Client: What surface does this nanobody cover on its target, the PTS lactose/cellobiose transporter subunit IIA?

The target sequence: MENLEITAVTLISNAGMAKSAAFEALQCVKSGSKEEAFKKLEEGDAYFSEAHRIHADLIQREAAGEDIKASLLMMHTEDQLNSAEMIRSLVRELIDVLI

The starting nanobody: QVQLVESGGGSVQAGGSLRLSCAASGKTSSINIMGWFRQAPGKEREGVAALSVLEGFAYYADSVKGRFTVSLDNAKNTVYLQMNSLKPEDTALYYCAALRPPTRYLNEPEDVDYWGQGTQVTVSA

Consultant: A mostly helical patch, including the target's Ile6, Val9, Thr10, Ser13, Met17 and Tyr47. Numbering is sequential along each chain, not by an antibody scheme. Structures and binding outcomes here are computed, not measured. Each mutant is compared with the baseline, the best design so far.

Client: Could p.Tyr59Leu/p.Tyr105Ile give the binder a tighter hold?

Consultant: Yes, a tighter hold is predicted, and this becomes the baseline. In CDR2, Tyr59 lay against the target's Asn3 and Ile6, whereas leucine reaches Met1, Glu5, Ile6 and Val9. In CDR3, position 105 trades the target's Ile6 for Thr7, Thr10 and Ile54. Compact hydrophobic side chains may suit these surfaces, though neither replacement can be credited alone.

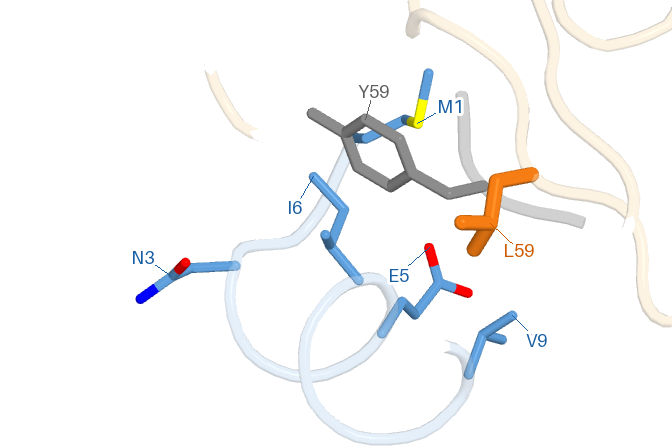
The p.Tyr59Leu replacement near the target's Met1, Asn3, Glu5, Ile6 and Val9, with the old side chain gray, the new one orange and target residues blue. Only one of the repeated predictions is pictured each time, with dashes for its possible hydrogen bonds; the text follows the consensus of the predictions, so the two can differ.

Client: Explain whether p.Leu59Tyr/p.Pro101Lys gains or loses affinity.

Consultant: It loses much of its predicted affinity. No reliable pose emerges, so the new contacts are unknown. Position 59 gives up leucine's packing, and CDR3's Pro101 had rested on the target's Met17 and Tyr47. Since the starting design accommodated Tyr59, I suspect the flexible, charged lysine.

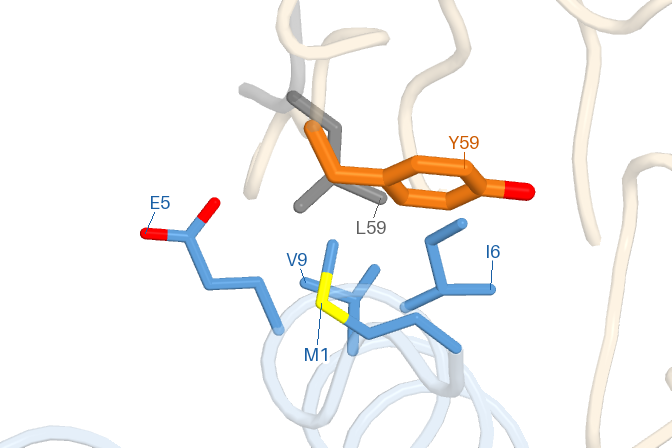
The p.Leu59Tyr replacement with the target's Met1, Glu5, Ile6 and Val9.

Client: Does p.Pro101Ile/p.Leu106Asn hold on more tightly?

Consultant: Seemingly not; its modelled grip loosens greatly. Ile101 keeps the target's Tyr47 but exchanges Met17 for Glu50, while the binder's neighboring Pro102 loses Tyr47 and Glu50. Asn106 meets the target's Ile6, which leucine only grazed. Proline restricts the backbone, so removing it may reshape CDR3, but the asparagine could contribute too.

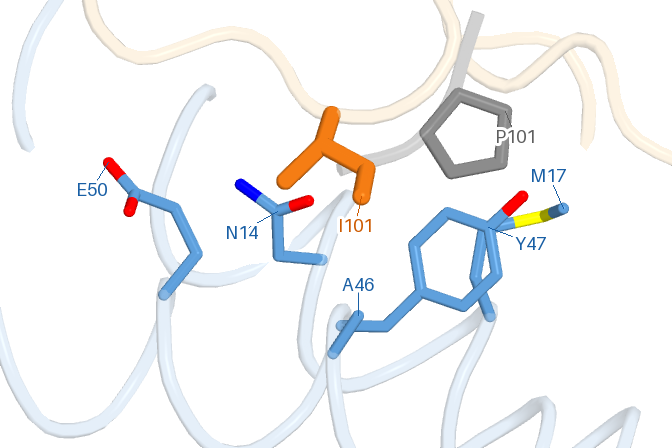
The p.Pro101Ile replacement with the target's Met17, Tyr47 and Glu50.

Client: So if I introduce p.Leu106Phe, does binding go down?

Consultant: No, it is predicted to go up, and Phe106 joins the baseline. Leucine in this CDR3 position only brushed the target's Ile6 and Thr10; phenylalanine settles against Ile6. The larger ring probably closes a gap beside that hydrophobic side chain, outweighing a lost contact between the binder's Phe57 and the target's Leu73.

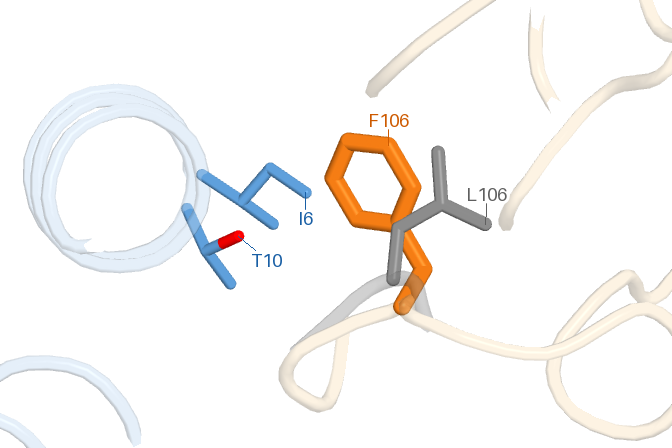
The p.Leu106Phe replacement with the target's Ile6 and Thr10.

Client: Could p.Asn32Gln/p.Ile105Tyr tighten the hold?

Consultant: No, a far looser hold is expected, with no dependable pose. Asn32, in CDR1, had hydrogen-bonded to the target's Ser13 and lain against Met17, while Ile105 covered Thr7, Thr10 and Ile54. Glutamine keeps the amide but adds a carbon, which might misplace it. This pair alone cannot separate that from tyrosine's bulk.

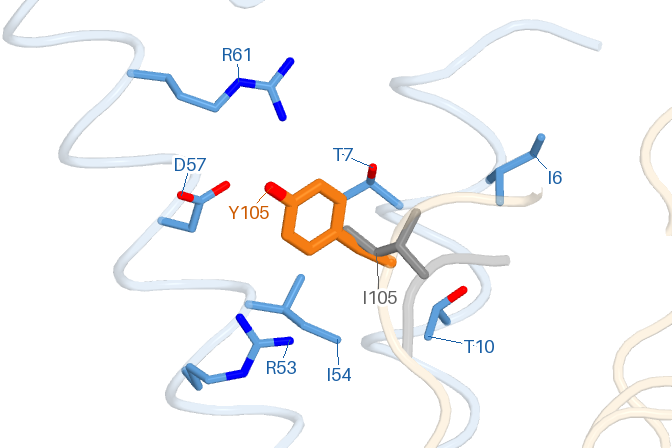
The p.Ile105Tyr replacement with the target's Ile6, Thr7, Thr10 and Ile54.

Client: Does p.Ser52Asp gain or lose affinity?

Consultant: It loses predicted affinity, by a wide margin. This CDR2 serine hardly reached the target's Val9 and Ser13. Aspartate forms a hydrogen bond to Ser13, but the binder's Asn32 stops packing there and its Glu55 leaves the target's Ile12. Partly burying a charge probably costs more than the new bond repays.

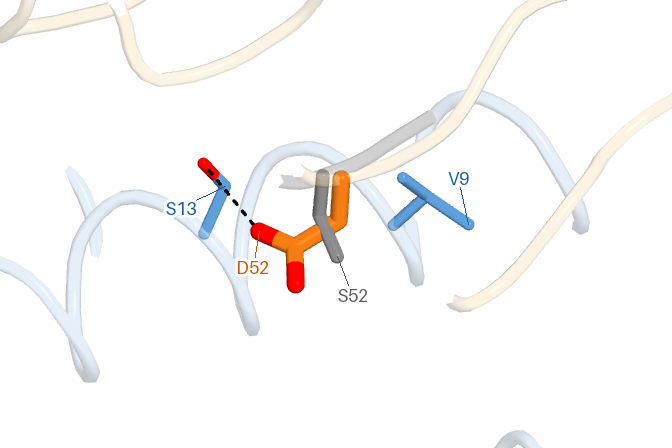
The p.Ser52Asp replacement with the target's Val9 and Ser13.

Client: Does p.Ile105Tyr/p.Asn107Asp grip more tightly?

Consultant: Seemingly not; its modelled grip stays similar, so the baseline stands. Tyr105 keeps the target's Thr7 and Thr10 and swaps Ile54 for Ile6. Asp107, also in CDR3, rests on Ile6, which asparagine only skimmed. Tyrosine can therefore fit at 105, which points toward Gln32 in the earlier pair, unless Asp107 is compensating here.

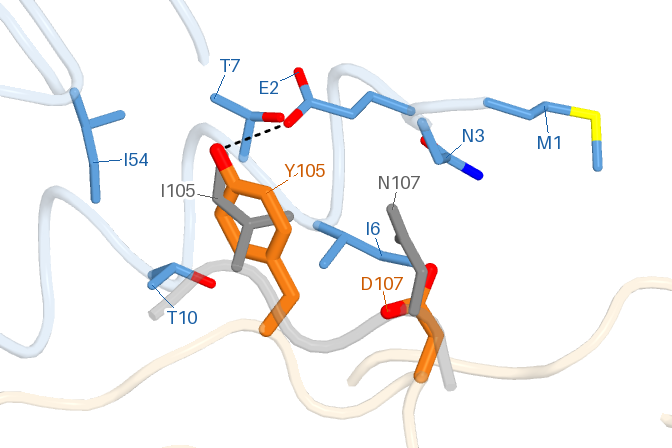
The p.Ile105Tyr/p.Asn107Asp replacements with the target's Asn3, Ile6, Thr7, Thr10 and Ile54.

Client: If I introduce p.Ser29Thr/p.Leu54Tyr, does binding go down?

Consultant: Yes, it drops sharply in the prediction. Position 29 in CDR1 remains on the fringe of the target's Met17. In CDR2, Leu54 lay over Gly16 and Met17; tyrosine retains only Met17. The binder's Asn32 also loses its hydrogen bond to Ser13, and framework Lys65 its salt bridge to the target's Glu5. Glycine leaves a shallow hollow on a helix that may suit leucine better than a broad ring, though Thr29 isn't excluded.

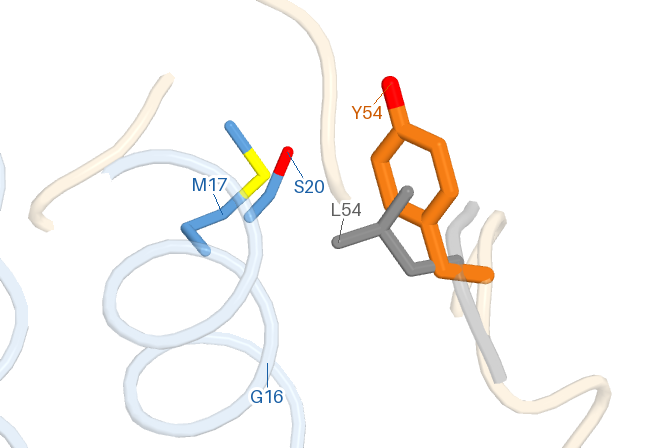
The p.Leu54Tyr replacement with the target's Gly16, Met17 and Ser20.

Client: Could p.Leu59Asn/p.Phe106Asp give a tighter hold?

Consultant: No, the computed hold is much looser, and no convincing pose appears. Both original side chains touched the target's Ile6, with Leu59 also covering Val9. An amide and a carboxylate prefer water, so they probably make poor partners for this greasy patch. Their separate effects are unknown.

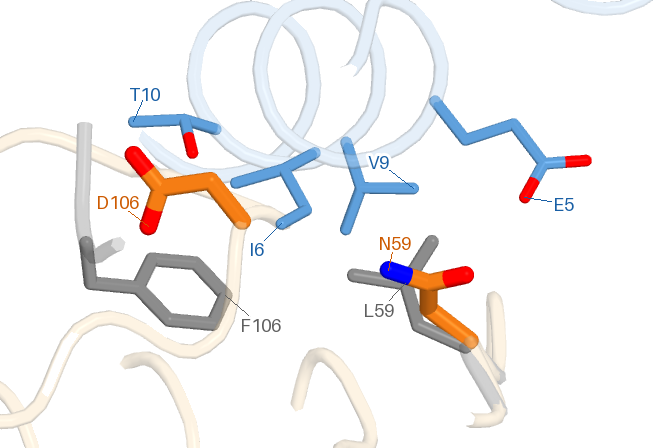
The p.Leu59Asn/p.Phe106Asp mutant laid onto the earlier design's pose, with the target's Glu5, Ile6, Val9 and Thr10.

Client: Explain whether p.Ser29Gly/p.Arg104Tyr gains or loses affinity.

Consultant: It suffers a large predicted loss and cannot be placed with confidence. Ser29 only grazed the target's Met17, and CDR3's Arg104 only grazed Thr10 and Glu50, so the contacts explain little. Glycine might loosen CDR1, or tyrosine might remove a useful attraction to the acidic Glu50.

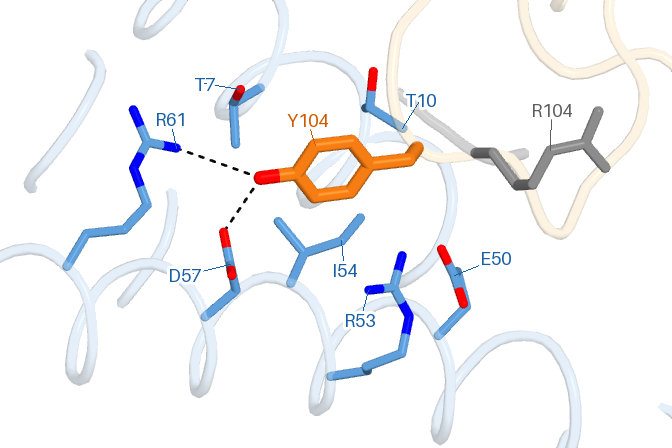
The p.Arg104Tyr replacement with the target's Thr10, Glu50 and Ile54.

Client: Does p.Pro101Thr hold on more tightly?

Consultant: Seemingly not; its predicted grip weakens greatly. Threonine touches the target's Met17 and Tyr47 just as proline did. Yet the binder's Asn32 loses Met17 and its hydrogen bond to Ser13, and the Lys65 salt bridge disappears. This single replacement suggests that proline holds a loop shape that positions the rest of the binder, consistent with the lysine and isoleucine mutants.

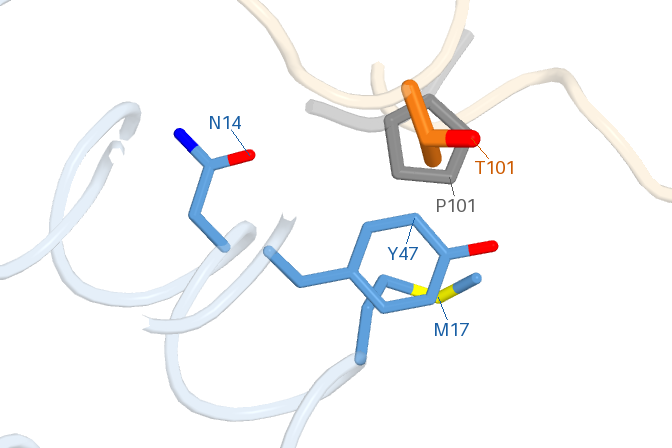
The p.Pro101Thr replacement with the target's Asn14, Met17 and Tyr47.

Client: So with p.Glu55Phe/p.Phe106Ile, does binding go down?

Consultant: Yes, the modelled binding drops. Phe55 in CDR2 extends glutamate's contact with the target's Ile12 to Ser13, Gly16 and Gln80, while position 106 moves off Ile6 onto Val9 and Thr10. The binder's Asn32 switches its hydrogen bond from Ser13 to Asn14, and its Ser52 bonds to Ser13 instead. Broader contact may not compensate for that rearrangement or the lost ring at 106.

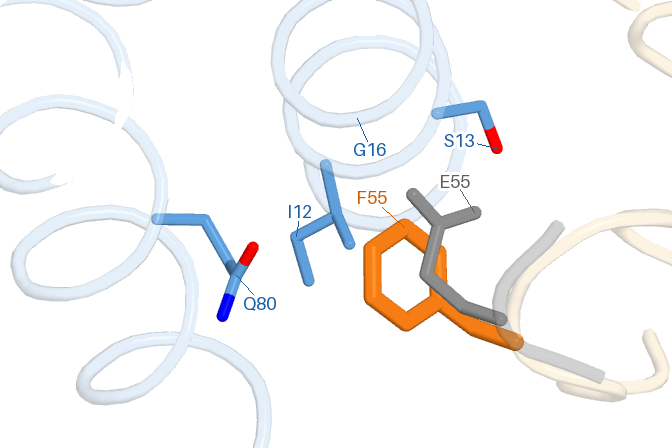
The p.Glu55Phe replacement with the target's Ile12, Ser13, Gly16 and Gln80.

Client: Could p.Glu55Val tighten the hold?

Consultant: No, a looser hold is predicted. Valine meets the target's Ile12, as glutamate did, but the binder's Asn32 again switches to Asn14 while its Ser52 takes Ser13. With the same shift seen for phenylalanine, Glu55 may help maintain the hydrogen-bond arrangement around the target's Ser13, although the contacts don't show how.

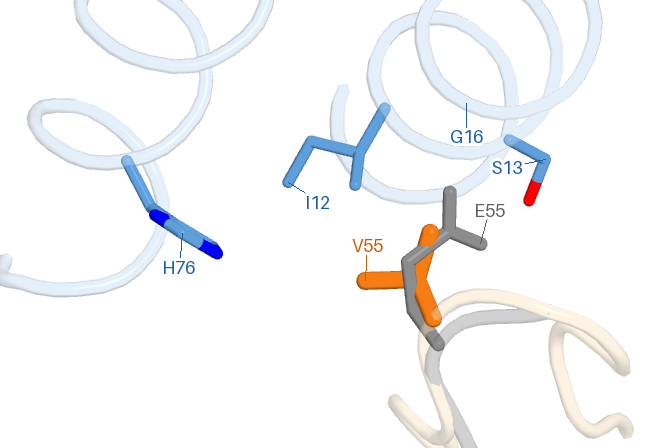
The p.Glu55Val replacement with the target's Ile12, Ser13, Gly16 and His76.

Client: Does p.Asn32Leu/p.Thr103Asn gain or lose affinity?

Consultant: It loses heavily in computed affinity. Leu32 lies against the target's Ser13, Asn14 and Met17, but its side chain cannot hydrogen-bond. In CDR3, Thr103 had packed against Thr10 and made a backbone hydrogen bond with Asn14; asparagine merely brushes Glu50. The binder's Asp62 also approaches the target's like-charged Glu2. Losing the polar anchors probably lets the binder slip, though the replacements can't be weighed separately.

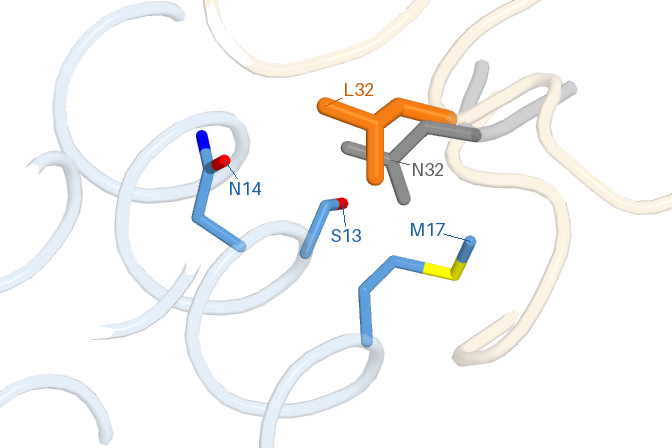
The p.Asn32Leu replacement with the target's Ser13, Asn14 and Met17.

Client: Does p.Leu54Asp grip more tightly?

Consultant: Seemingly not; the expected grip is far weaker, and no trustworthy pose remains. The target's Gly16 and Met17, which leucine covered, offer nothing to balance a negative charge. Together with the tyrosine mutant, this suggests the site favors a medium-sized nonpolar side chain.

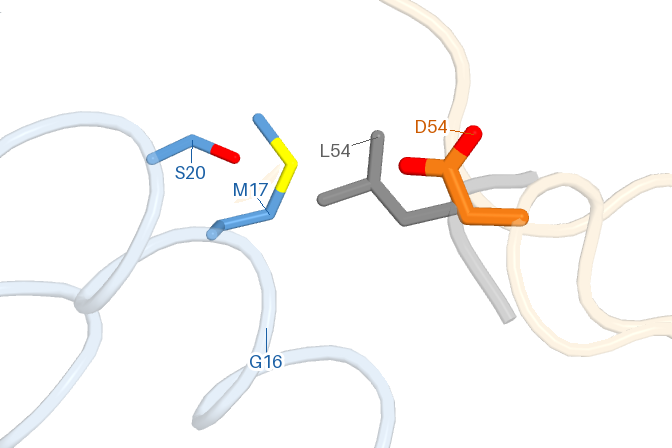
The p.Leu54Asp replacement with the target's Gly16, Met17 and Ser20.

Client: If I introduce p.Ser52Tyr/p.Ile105Glu, does binding go down?

Consultant: Yes, a steep drop is predicted. Tyr52 reaches the target's Val9 and hydrogen-bonds to Thr10, while Glu105 bonds to Thr7 but gives up Ile54. Meanwhile the binder's Asn32 and Ile33 both lose the target's Ser13. As with aspartate, a larger residue at 52 may crowd its neighbors, though the charge at 105 could also hurt.

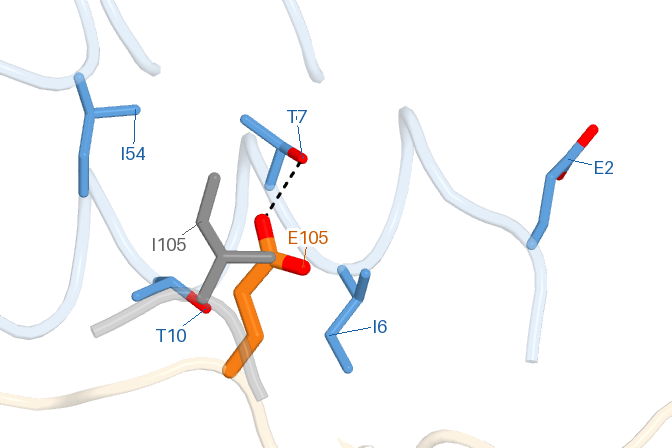
The p.Ile105Glu replacement with the target's Ile6, Thr7, Thr10 and Ile54.

Client: Could p.Ala58Thr/p.Arg104Lys give a tighter hold?

Consultant: Yes, the predicted hold is tighter, and both replacements enter the baseline. Position 58 in CDR2 has no steady target contact before or after. Lys104, like arginine, stays positive and only skims the target's Thr10 and Glu50. The binder's Phe57 regains the target's Leu73, but that also happened in weaker mutants, so the contacts don't explain the gain.

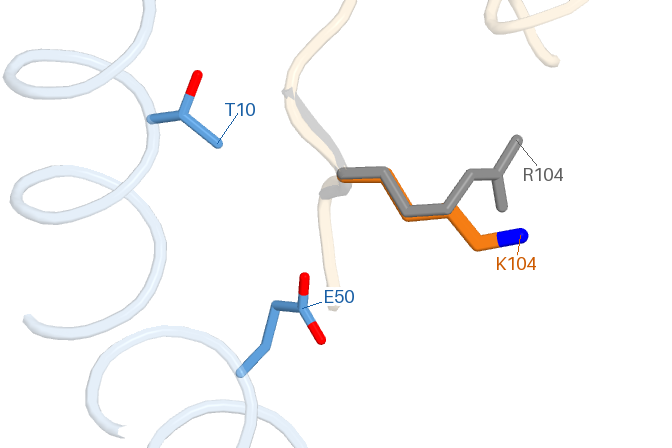
The p.Arg104Lys replacement with the target's Thr10 and Glu50.

Client: Which design comes out best overall?

Consultant: The one carrying p.Ala58Thr/p.Tyr59Leu/p.Arg104Lys/p.Tyr105Ile/p.Leu106Phe. Its interface is confidently modelled, and it is predicted to bind far better than the start.

Its sequence: QVQLVESGGGSVQAGGSLRLSCAASGKTSSINIMGWFRQAPGKEREGVAALSVLEGFTLYADSVKGRFTVSLDNAKNTVYLQMNSLKPEDTALYYCAALRPPTKIFNEPEDVDYWGQGTQVTVSA

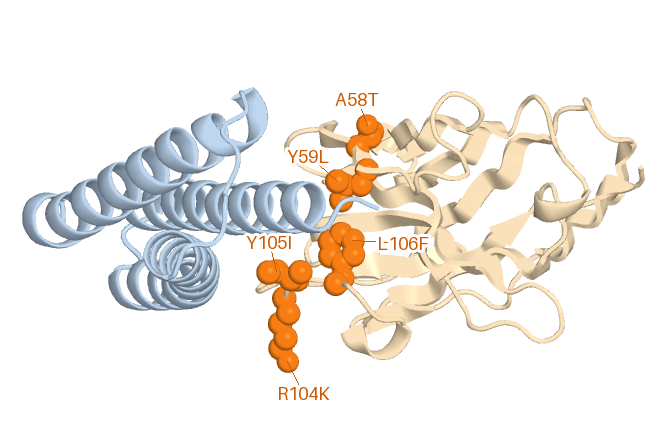
The whole final complex, with the target pale blue, the binder pale orange and side chains that differ from the start as orange spheres.

Client: What does this target want from a binder?

Consultant: The predictions favor hydrophobic cover around the target's Ile6 and Val9, supplied by the binder's Leu59 and Phe106, with Phe57 extending to Ile12, Leu73 and His76. They favor Leu54 over the target's Gly16 and Met17, and Ile105 against Thr7, Thr10 and Ile54, although tyrosine is tolerated at 105 alongside Asp107.

They also favor keeping the binder's Asn32 and Thr103 for hydrogen bonds with the target's Ser13 and Asn14, and its Pro101 and Pro102 against Tyr47. A small Ser52, Glu55 and probably a positive residue at 104 complete the binder's side.

They disfavor aspartate at 52 or 54, replacing Pro101 and, less certainly, bulky rings at 52 or 54 or polar residues at 59 and 106. Above all, they discourage buying a new contact at the cost of the existing arrangement around the target's Ser13.